User: The target is a winged helix-turn-helix domain-containing protein from Actinomycetes.

Target sequence: MALTATEARLLALLAESPEHVFSRDEILGAVFSSDDALSSVDTYVHYIRRKASPEIIETVRGRGYRAGSSA

Starting antibody Fv, numbered sequentially along each chain: VH: EVQLVQSGAEVKKPGESLKISCKGSGYTFTDHLIGWVRQMPGKGLEWMGDIIPWTSQTTYSEKFKVQVTISADKSISTAYLQWSSLKASDTAMYYCARAQVFLFRGPLVLMAYWGQGTLVTVSS VL: DIVMTQTPLSLSVTPGQPASISCRSSQSLESGRFVRYLHWYLQKPGQSPQLLIYKTSDRASGVPDRFSGSGSGTDFTLKISRVEAEDVGVYYCSQMSVFSATFGQGTKVEIK

Computed backbone of the complex, before any changes:
């Protein structure tokens, strides 16, 4: 299943530090341009979950996202 | 058909600036990483870094991150490799390549499409 | 980062004879949460690199079946069952992730 470069970089960022909860600001700065809204992070997390599975990325409520457990 | 077409050969002197280009066609340019690979005369391939054209976010090899700047202009489907001050040791062939990512048991990263190369010669 | 070490660095082969190239990674390509993948490239004289084998053993489009790849973990092998004149060039193994790629030193294959 093909990922776009943006989706791939987001997923790889989380996977490299699986215990770290990445804030939306951290993800925006690492993966997106300064022109993108914070909501772009949520949109791309949604795209990745649709392509792979809901469990591939964990939402940590009030904090951000981290790598999920693979099934 | 996916194509990557690079700018022509360059002959430069030490201390000069240079910006070489890689234009992609036949695919959605902003969806795929563009990487740059150096090959010094008689030597092997060295990955320099890449860019997400959609966001302009870059990743650099540690060796190259203060040596070059990678950029893209998505409006003309073009990625760039740039030096502010060339050295004789920058003499090399430079390739761009499209890296595509598939999800298997993890990211499968594949450079199947390469530009024709840009020869940069830096001599006094 | 991951160092890819090829042996031999040069190989002189009689046409029609087999050839084998070894690639060893400094750490397992299967040890993380995501598997890193091993690819082989051929650079013919005066040409850009071309993808030959991806994902250890899968042939790229148009690659003859005399080329085969195998391996796992840290040890990988490219085999050519019958070397032909068009197979001359430098063969590179490569590991790639979304954040980086590394190449072996290359193996120059010549016809004797």
């Amino acid at each position: 299943m093909a990922l776009t470069a943006t989706e791939a970089r987001l997923l790889a960022l989380l996977a490299e530090s699986p215990e770290h909860v990445f804030s939306r600001d951290e993800i925006l700065g690492a993966v997106f341009s300064s022109d993108d809204a914070l909501s772009s992070v949520d949109t791309y997390v949604h795209y990745i979950r649709r392509k792979a599975s809901p469990e591939i990325i964990e939402t940590v409520r009030g904090r951000g996202y981290r790598a999920g457990s693979s099934a | 058909e996916v194509q990557l077409v690079q700018s022509g050969a360059e002959v430069k002197k030490p201390g000069e600036s240079l910006k070489i280009s890689c234009k992609g066609s036949g695919y959605t340019f902003t969806d795929h990483l563009i990487g740059w690979v150096r090959q010094m005369p008689g030597k092997g391939l060295e990955w320099m870094g890449d860019i997400i054209p959609w966001t302009s976010q870059t990743t650099y090899s540690e060796k190259f991150k203060v040596q070059v700047t990678i950029s893209a202009d998505k409006s003309i489907s073009t990625a760039y490799l740039q030096w502010s001050s060339l050295k004789a040791s920058d003499t090399a062939m430079y390739y761009c390549a499209r890296a595509q990512v598939f999800l298997f048991r993890g990211p499968l990263v594949l450079m199947a499409y390469w530009g024709q190369g840009t020869l940069v010669t830096v001599s006094s | 980062d991951i160092v890819m070490t090829q042996t031999p660095l040069s190989l002189s082969v009689t046409p029609g004879q087999p050839a084998s190239i070894s690639c060893r990674s400094s750490q397992s390509l299967e040890s993380g949460r995501f598997v890193r993948y091993l690819h082989w490239y051929l650079q013919k004289p005066g040409q850009s690199p071309q993808l030959l084998i991806y994902k250890t053993s899968d042939r790229a489009s148009g690659v003859p079946d005399r080329f085969s790849g195998s391996g796992s973990g840290t040890d990988f092998t490219l085999k050519i069952s019958r070397v032909e004149a068009e197979d001359v060039g430098v063969y590179y193994c490569s590991q790639m992730s979304v954040f980086s790629a590394t190449f072996g030193q290359g193996t120059k294959v010549e016809i004797k």

Advisor: All structures and binding effects discussed here are computed predictions, not experimental measurements.

User: What does heavy-chain Trp54→Lys/Thr55→Leu do?

Advisor: Predicted affinity falls. In CDR-H2, Trp54 hydrogen-bonds to target Tyr44, while Thr55 bonds to the backbone of target Val31 and rests against Val31 and Phe32. The variant cannot be placed reliably, and neither mutation can be blamed alone. The starting design remains the template.

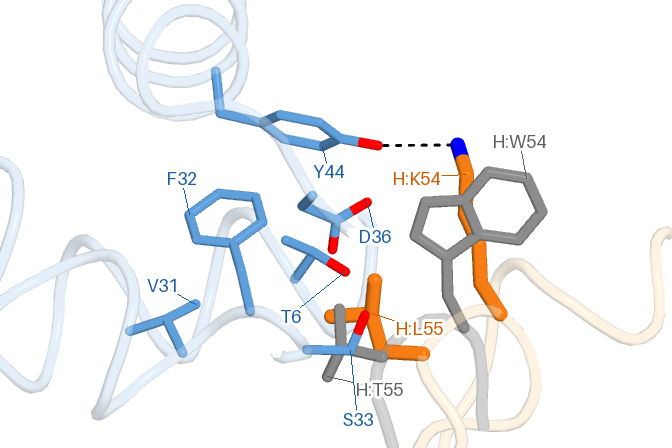
Heavy-chain Trp54→Lys/Thr55→Leu near target Val31, Phe32 and Tyr44, with old side chains gray, new ones orange and target residues blue. Dashes in these pictures mark polar contacts in a single prediction; only those that persist from model to model count as bonds in the text.

User: And heavy-chain Thr55→Ile alone?

Advisor: Predicted affinity falls sharply, so the template stays. Isoleucine branches like threonine but lacks the hydroxyl that can bond to target Val31. That loss may matter, although the variant's binding geometry is too uncertain to tell.

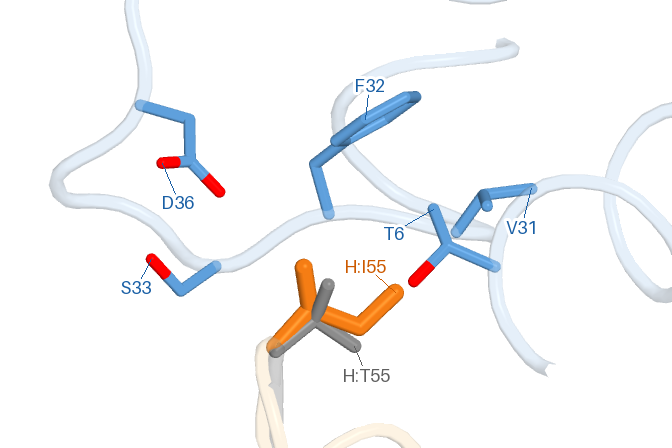
Heavy-chain Thr55→Ile, overlaid on the template's pose, near target Val31 and Phe32.

User: What about heavy-chain Leu33→Phe?

Advisor: This variant is expected to be a much stronger binder and becomes the template. Both side chains sit in CDR-H1 against target Ala5, and the broader ring may cover that small helical residue better. The contacts alone do not explain the gain: heavy-chain Ile52 actually loses target Thr6, and heavy-chain Thr55 loses target Val31.

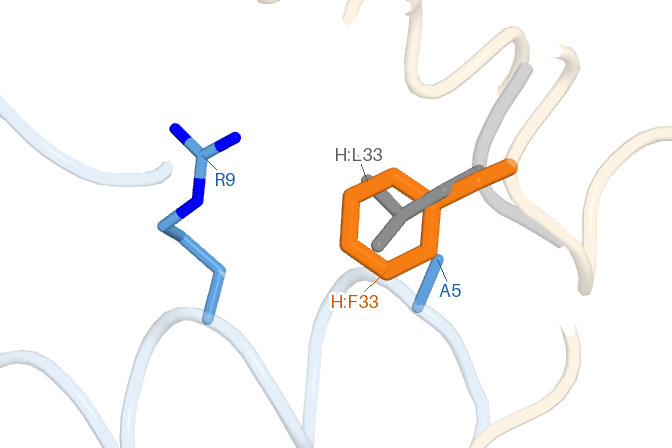
Heavy-chain Leu33→Phe beside target Ala5 and Arg9.

User: How does heavy-chain Trp54→Asp/light-chain Phe34→Tyr fare?

Advisor: Predicted affinity rises, and both mutations are carried forward. Asp54 gives up the hydrogen bond to target Tyr44 and only grazes it and Thr6. In CDR-L1, Tyr34 keeps the contact with target Ala15 and adds Ala12, while heavy-chain Gln57 gains packing against target Arg9 and Ala30. Better helix coverage may help, but the mutations' contributions cannot be separated.

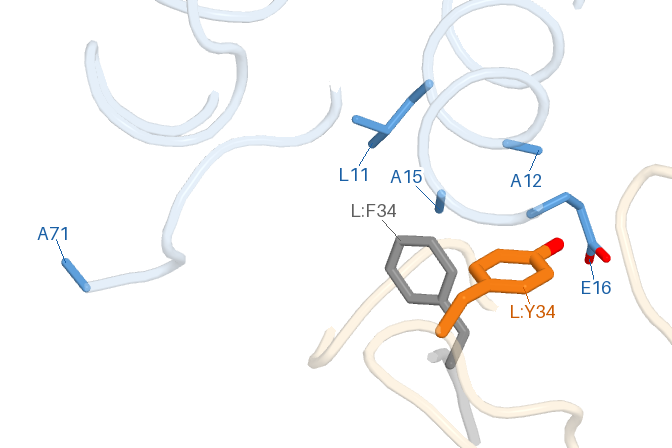
Light-chain Phe34→Tyr beside target Ala12 and Ala15.

User: What happens with heavy-chain His32→Gln/Phe33→Tyr?

Advisor: The pair underperforms in silico and is dropped. His32 skims target Ala5, and Gln32 skims Leu3 as well. Either ring at position 33 lies against target Ala5. A hydroxyl may be unwelcome beside that nonpolar residue, but the glutamine could equally be responsible.

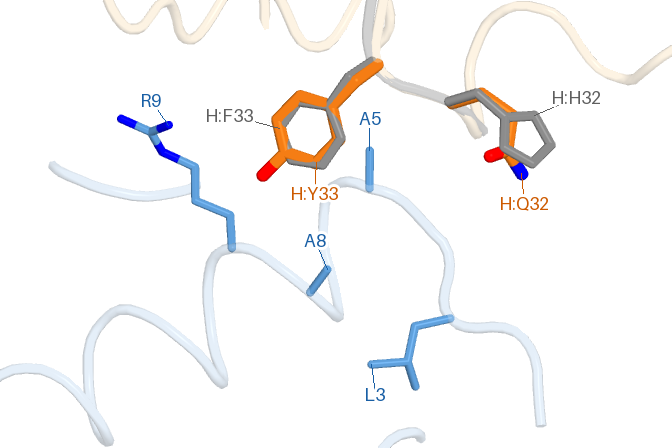
Heavy-chain His32→Gln/Phe33→Tyr near target Leu3 and Ala5.

User: What does heavy-chain Thr55→Ile do on the current template?

Advisor: Predicted affinity is again far lower, so threonine stays. Packing against target Phe32 gives way to glancing contacts with Thr6, Val31, Ser33 and Asp36. Nearby, heavy-chain Gln57 trades its bonds to the target backbone at Gly29 and Phe32 for bonding at Ala30. The bulkier isoleucine seems to disturb how CDR-H2 sits.

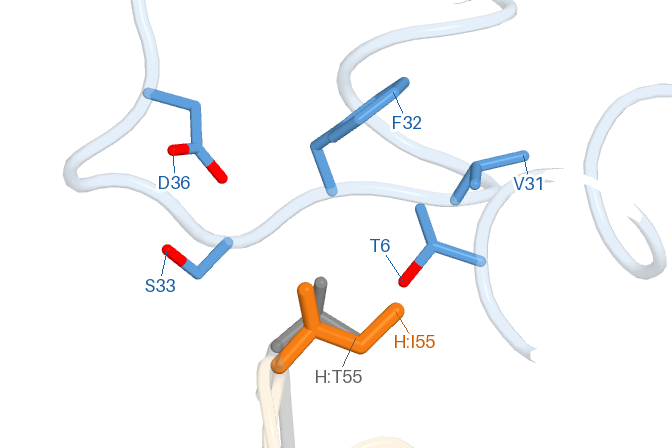
Heavy-chain Thr55→Ile near target Val31, Phe32 and Asp36.

User: And heavy-chain Phe102→Tyr/light-chain Arg36→Asn?

Advisor: Predicted affinity is essentially unchanged, and the template stays. In CDR-H3, Phe102 touches target Met1 and Ala2, whereas tyrosine keeps only Ala2. Neither residue at light-chain position 36 engages the target consistently. Heavy-chain Asp50 gains a salt bridge to target Arg9 as heavy-chain Gln57 stops packing there, so the changes may offset each other.

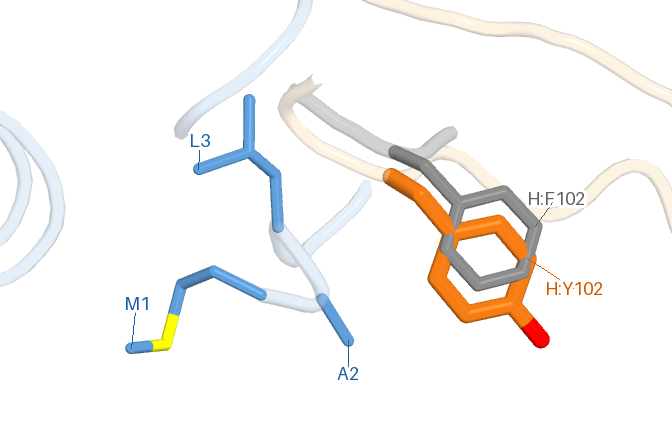
Heavy-chain Phe102→Tyr beside target Met1 and Ala2.

User: What about light-chain Phe99→His?

Advisor: Predicted affinity decreases, so phenylalanine is retained. This CDR-L3 ring spans target Arg9, Ala12, Leu13 and Glu16 along a helix face. Histidine hydrogen-bonds to Glu16 but packs only there, which suggests that the polar bond cannot replace broad nonpolar coverage.

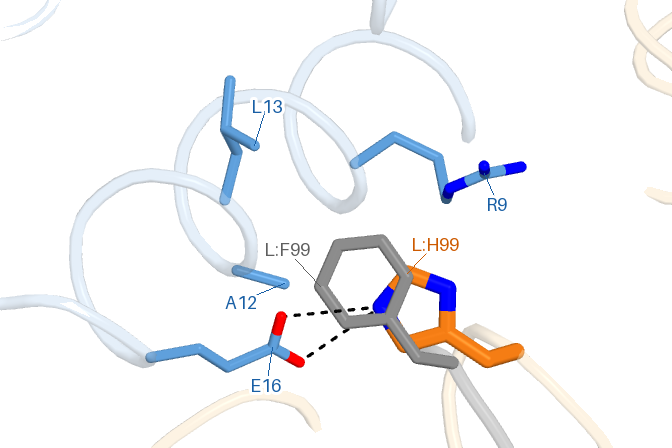
Light-chain Phe99→His with target Arg9, Ala12, Leu13 and Glu16.

User: What if heavy-chain Phe33→Leu restores the starting residue?

Advisor: The variant is expected to be a weaker binder and is set aside. Leucine still meets target Ala5, and target Arg9 even gains polar bonds to heavy-chain Asp50 and the light-chain Val98 backbone. Phenylalanine is thus favored in both backgrounds, perhaps because it fills the space better.

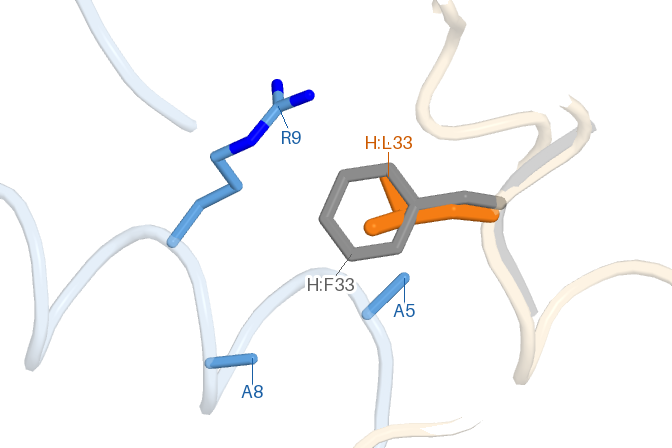
Heavy-chain Phe33→Leu near target Ala5, Ala8 and Arg9.

User: How does heavy-chain Asp31→Ser do?

Advisor: Predicted affinity falls steeply, so aspartate stays. This CDR-H1 position keeps its backbone hydrogen bond with target Ala5 but loses its packing against Thr4. Aspartate's negative charge may also suit the start of the target helix, where backbone amides carry partial positive charge.

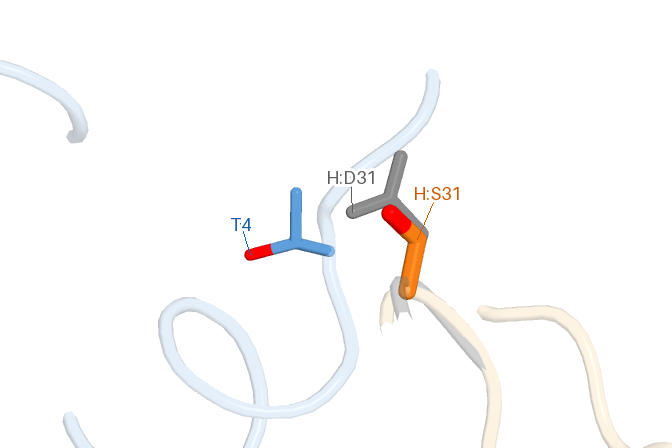
Heavy-chain Asp31→Ser beside target Thr4.

User: And heavy-chain Val101→Trp/light-chain Arg33→Met?

Advisor: It underperforms badly in silico, and neither mutation is kept. Val101 in CDR-H3 pairs backbone to backbone with target Leu3 and nestles against Leu3 and Ala8. Arg33 in CDR-L1 touches target Ala67 and bonds to the Gly68 backbone. Tryptophan may be too large for valine's site, but no dependable model of this complex emerges to show it.

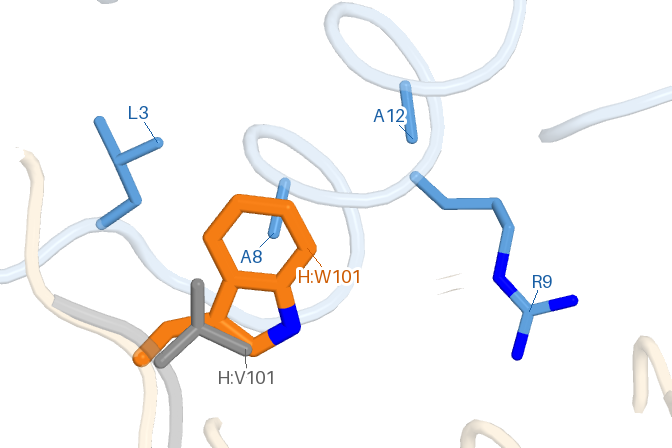
Heavy-chain Val101→Trp near target Leu3 and Ala8.

User: What does light-chain Arg33→Tyr do by itself?

Advisor: Predicted affinity holds about level, and the template keeps arginine. Tyrosine exchanges the contacts with target Ala67 and Gly68 for packing against Pro18. This tolerance points toward tryptophan as the previous variant's problem, although methionine is untested alone.

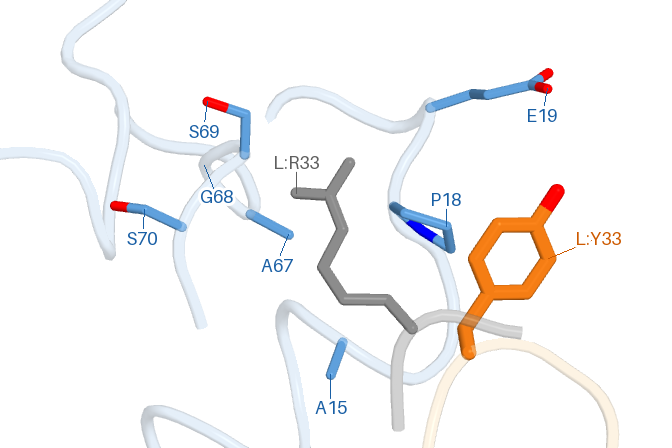
Light-chain Arg33→Tyr near target Pro18, Ala67 and Gly68.

User: What about heavy-chain Thr55→Arg?

Advisor: Predicted affinity decreases greatly, so the mutation is dropped. Arginine keeps the contact with target Phe32, adds a salt bridge to Asp36 and hydrogen-bonds to Tyr44. However, heavy-chain Gln57 loses its bond to target Gly29 and its packing against Arg9 and Ala30. As with isoleucine, a larger residue may cost more by unsettling Gln57 than it earns directly.

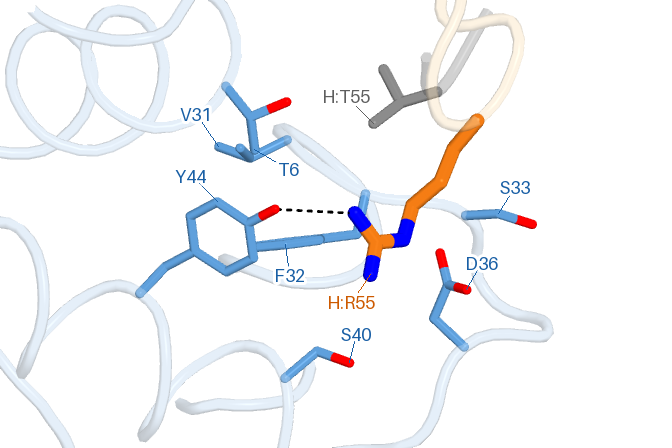
Heavy-chain Thr55→Arg with target Phe32, Asp36 and Tyr44.

User: How does heavy-chain Pro107→Leu fare?

Advisor: Predicted affinity increases, making this the new template. Proline in CDR-H3 only brushes target Leu11, whereas leucine settles against Ala12. Its longer nonpolar side chain probably reaches the helix better, even though heavy-chain Val101 stops packing against target Leu3.

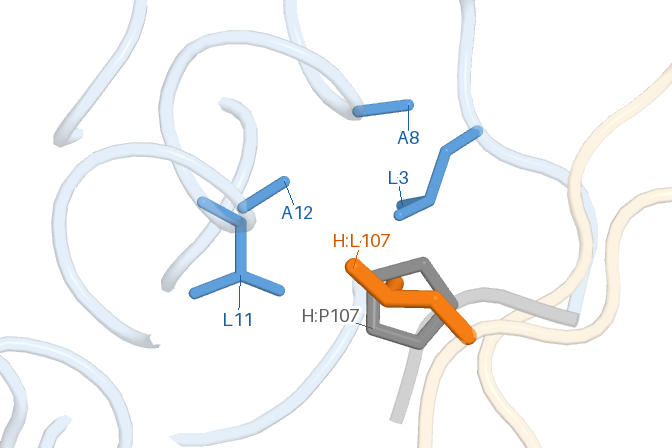
Heavy-chain Pro107→Leu beside target Leu11 and Ala12.

User: And light-chain Tyr34→Leu?

Advisor: Predicted affinity hardly moves, so tyrosine stays. In this template it rests on target Ala15, while leucine also reaches Ala12 and Glu16. Light-chain Phe99 loses its packing against target Arg9, possibly cancelling any benefit. A ring appears optional at position 34.

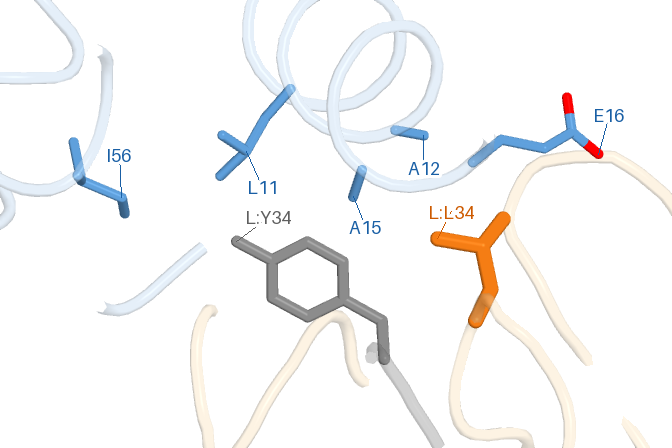
Light-chain Tyr34→Leu near target Ala12, Ala15 and Glu16.

User: What happens with heavy-chain Gln57→Tyr?

Advisor: Predicted affinity is lower, and glutamine is kept. Tyrosine preserves the hydrogen bond to target Arg9 and the packing against Arg9, Ala30 and Val31, but loses the bonds to the Gly29 and Phe32 backbone. Heavy-chain Thr59 also loses its bond to target Arg9. Glutamine's amide, both donor and acceptor, probably suits this exposed backbone better.

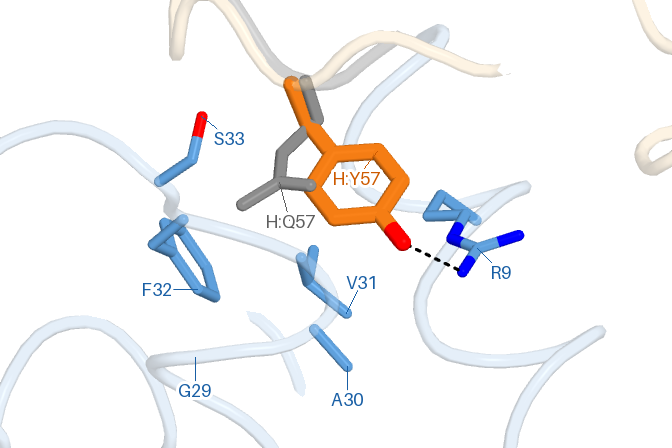
Heavy-chain Gln57→Tyr with target Arg9, Gly29 and Phe32.

User: Which design ranks highest overall, and what does this target want?

Advisor: The best carries heavy-chain Leu33→Phe/Trp54→Asp/Pro107→Leu and light-chain Phe34→Tyr. Its interface is confidently modelled, and its predicted affinity is far higher than the starting design's.

Its sequence: VH: EVQLVQSGAEVKKPGESLKISCKGSGYTFTDHFIGWVRQMPGKGLEWMGDIIPDTSQTTYSEKFKVQVTISADKSISTAYLQWSSLKASDTAMYYCARAQVFLFRGLLVLMAYWGQGTLVTVSS VL: DIVMTQTPLSLSVTPGQPASISCRSSQSLESGRYVRYLHWYLQKPGQSPQLLIYKTSDRASGVPDRFSGSGSGTDFTLKISRVEAEDVGVYYCSQMSVFSATFGQGTKVEIK

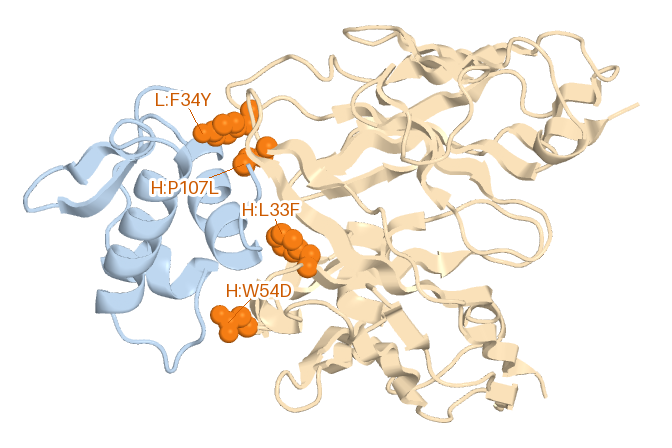
The whole final complex, with the target pale blue, the binder pale orange and side chains that differ from the start as orange spheres.

The predictions favor nonpolar coverage of the target helix from Ala5 to Glu16: phenylalanine at heavy-chain 33 and light-chain 99, leucine at heavy-chain 107, and tyrosine or leucine at light-chain 34. Near the target's N-terminus, they favor heavy-chain Asp31 against Thr4, with heavy-chain Val101 and Leu103 pairing with the target backbone. Around target Gly29 to Phe32, they prefer a small, polar threonine at heavy-chain 55 and glutamine's amide at 57. Light-chain 33 accepts arginine or tyrosine.

They disfavor larger residues at heavy-chain 55, 57 and probably 101, serine at heavy-chain 31, and histidine at light-chain 99. In these models, a new salt bridge or hydrogen bond does not ensure a gain when existing packing or backbone bonds are lost.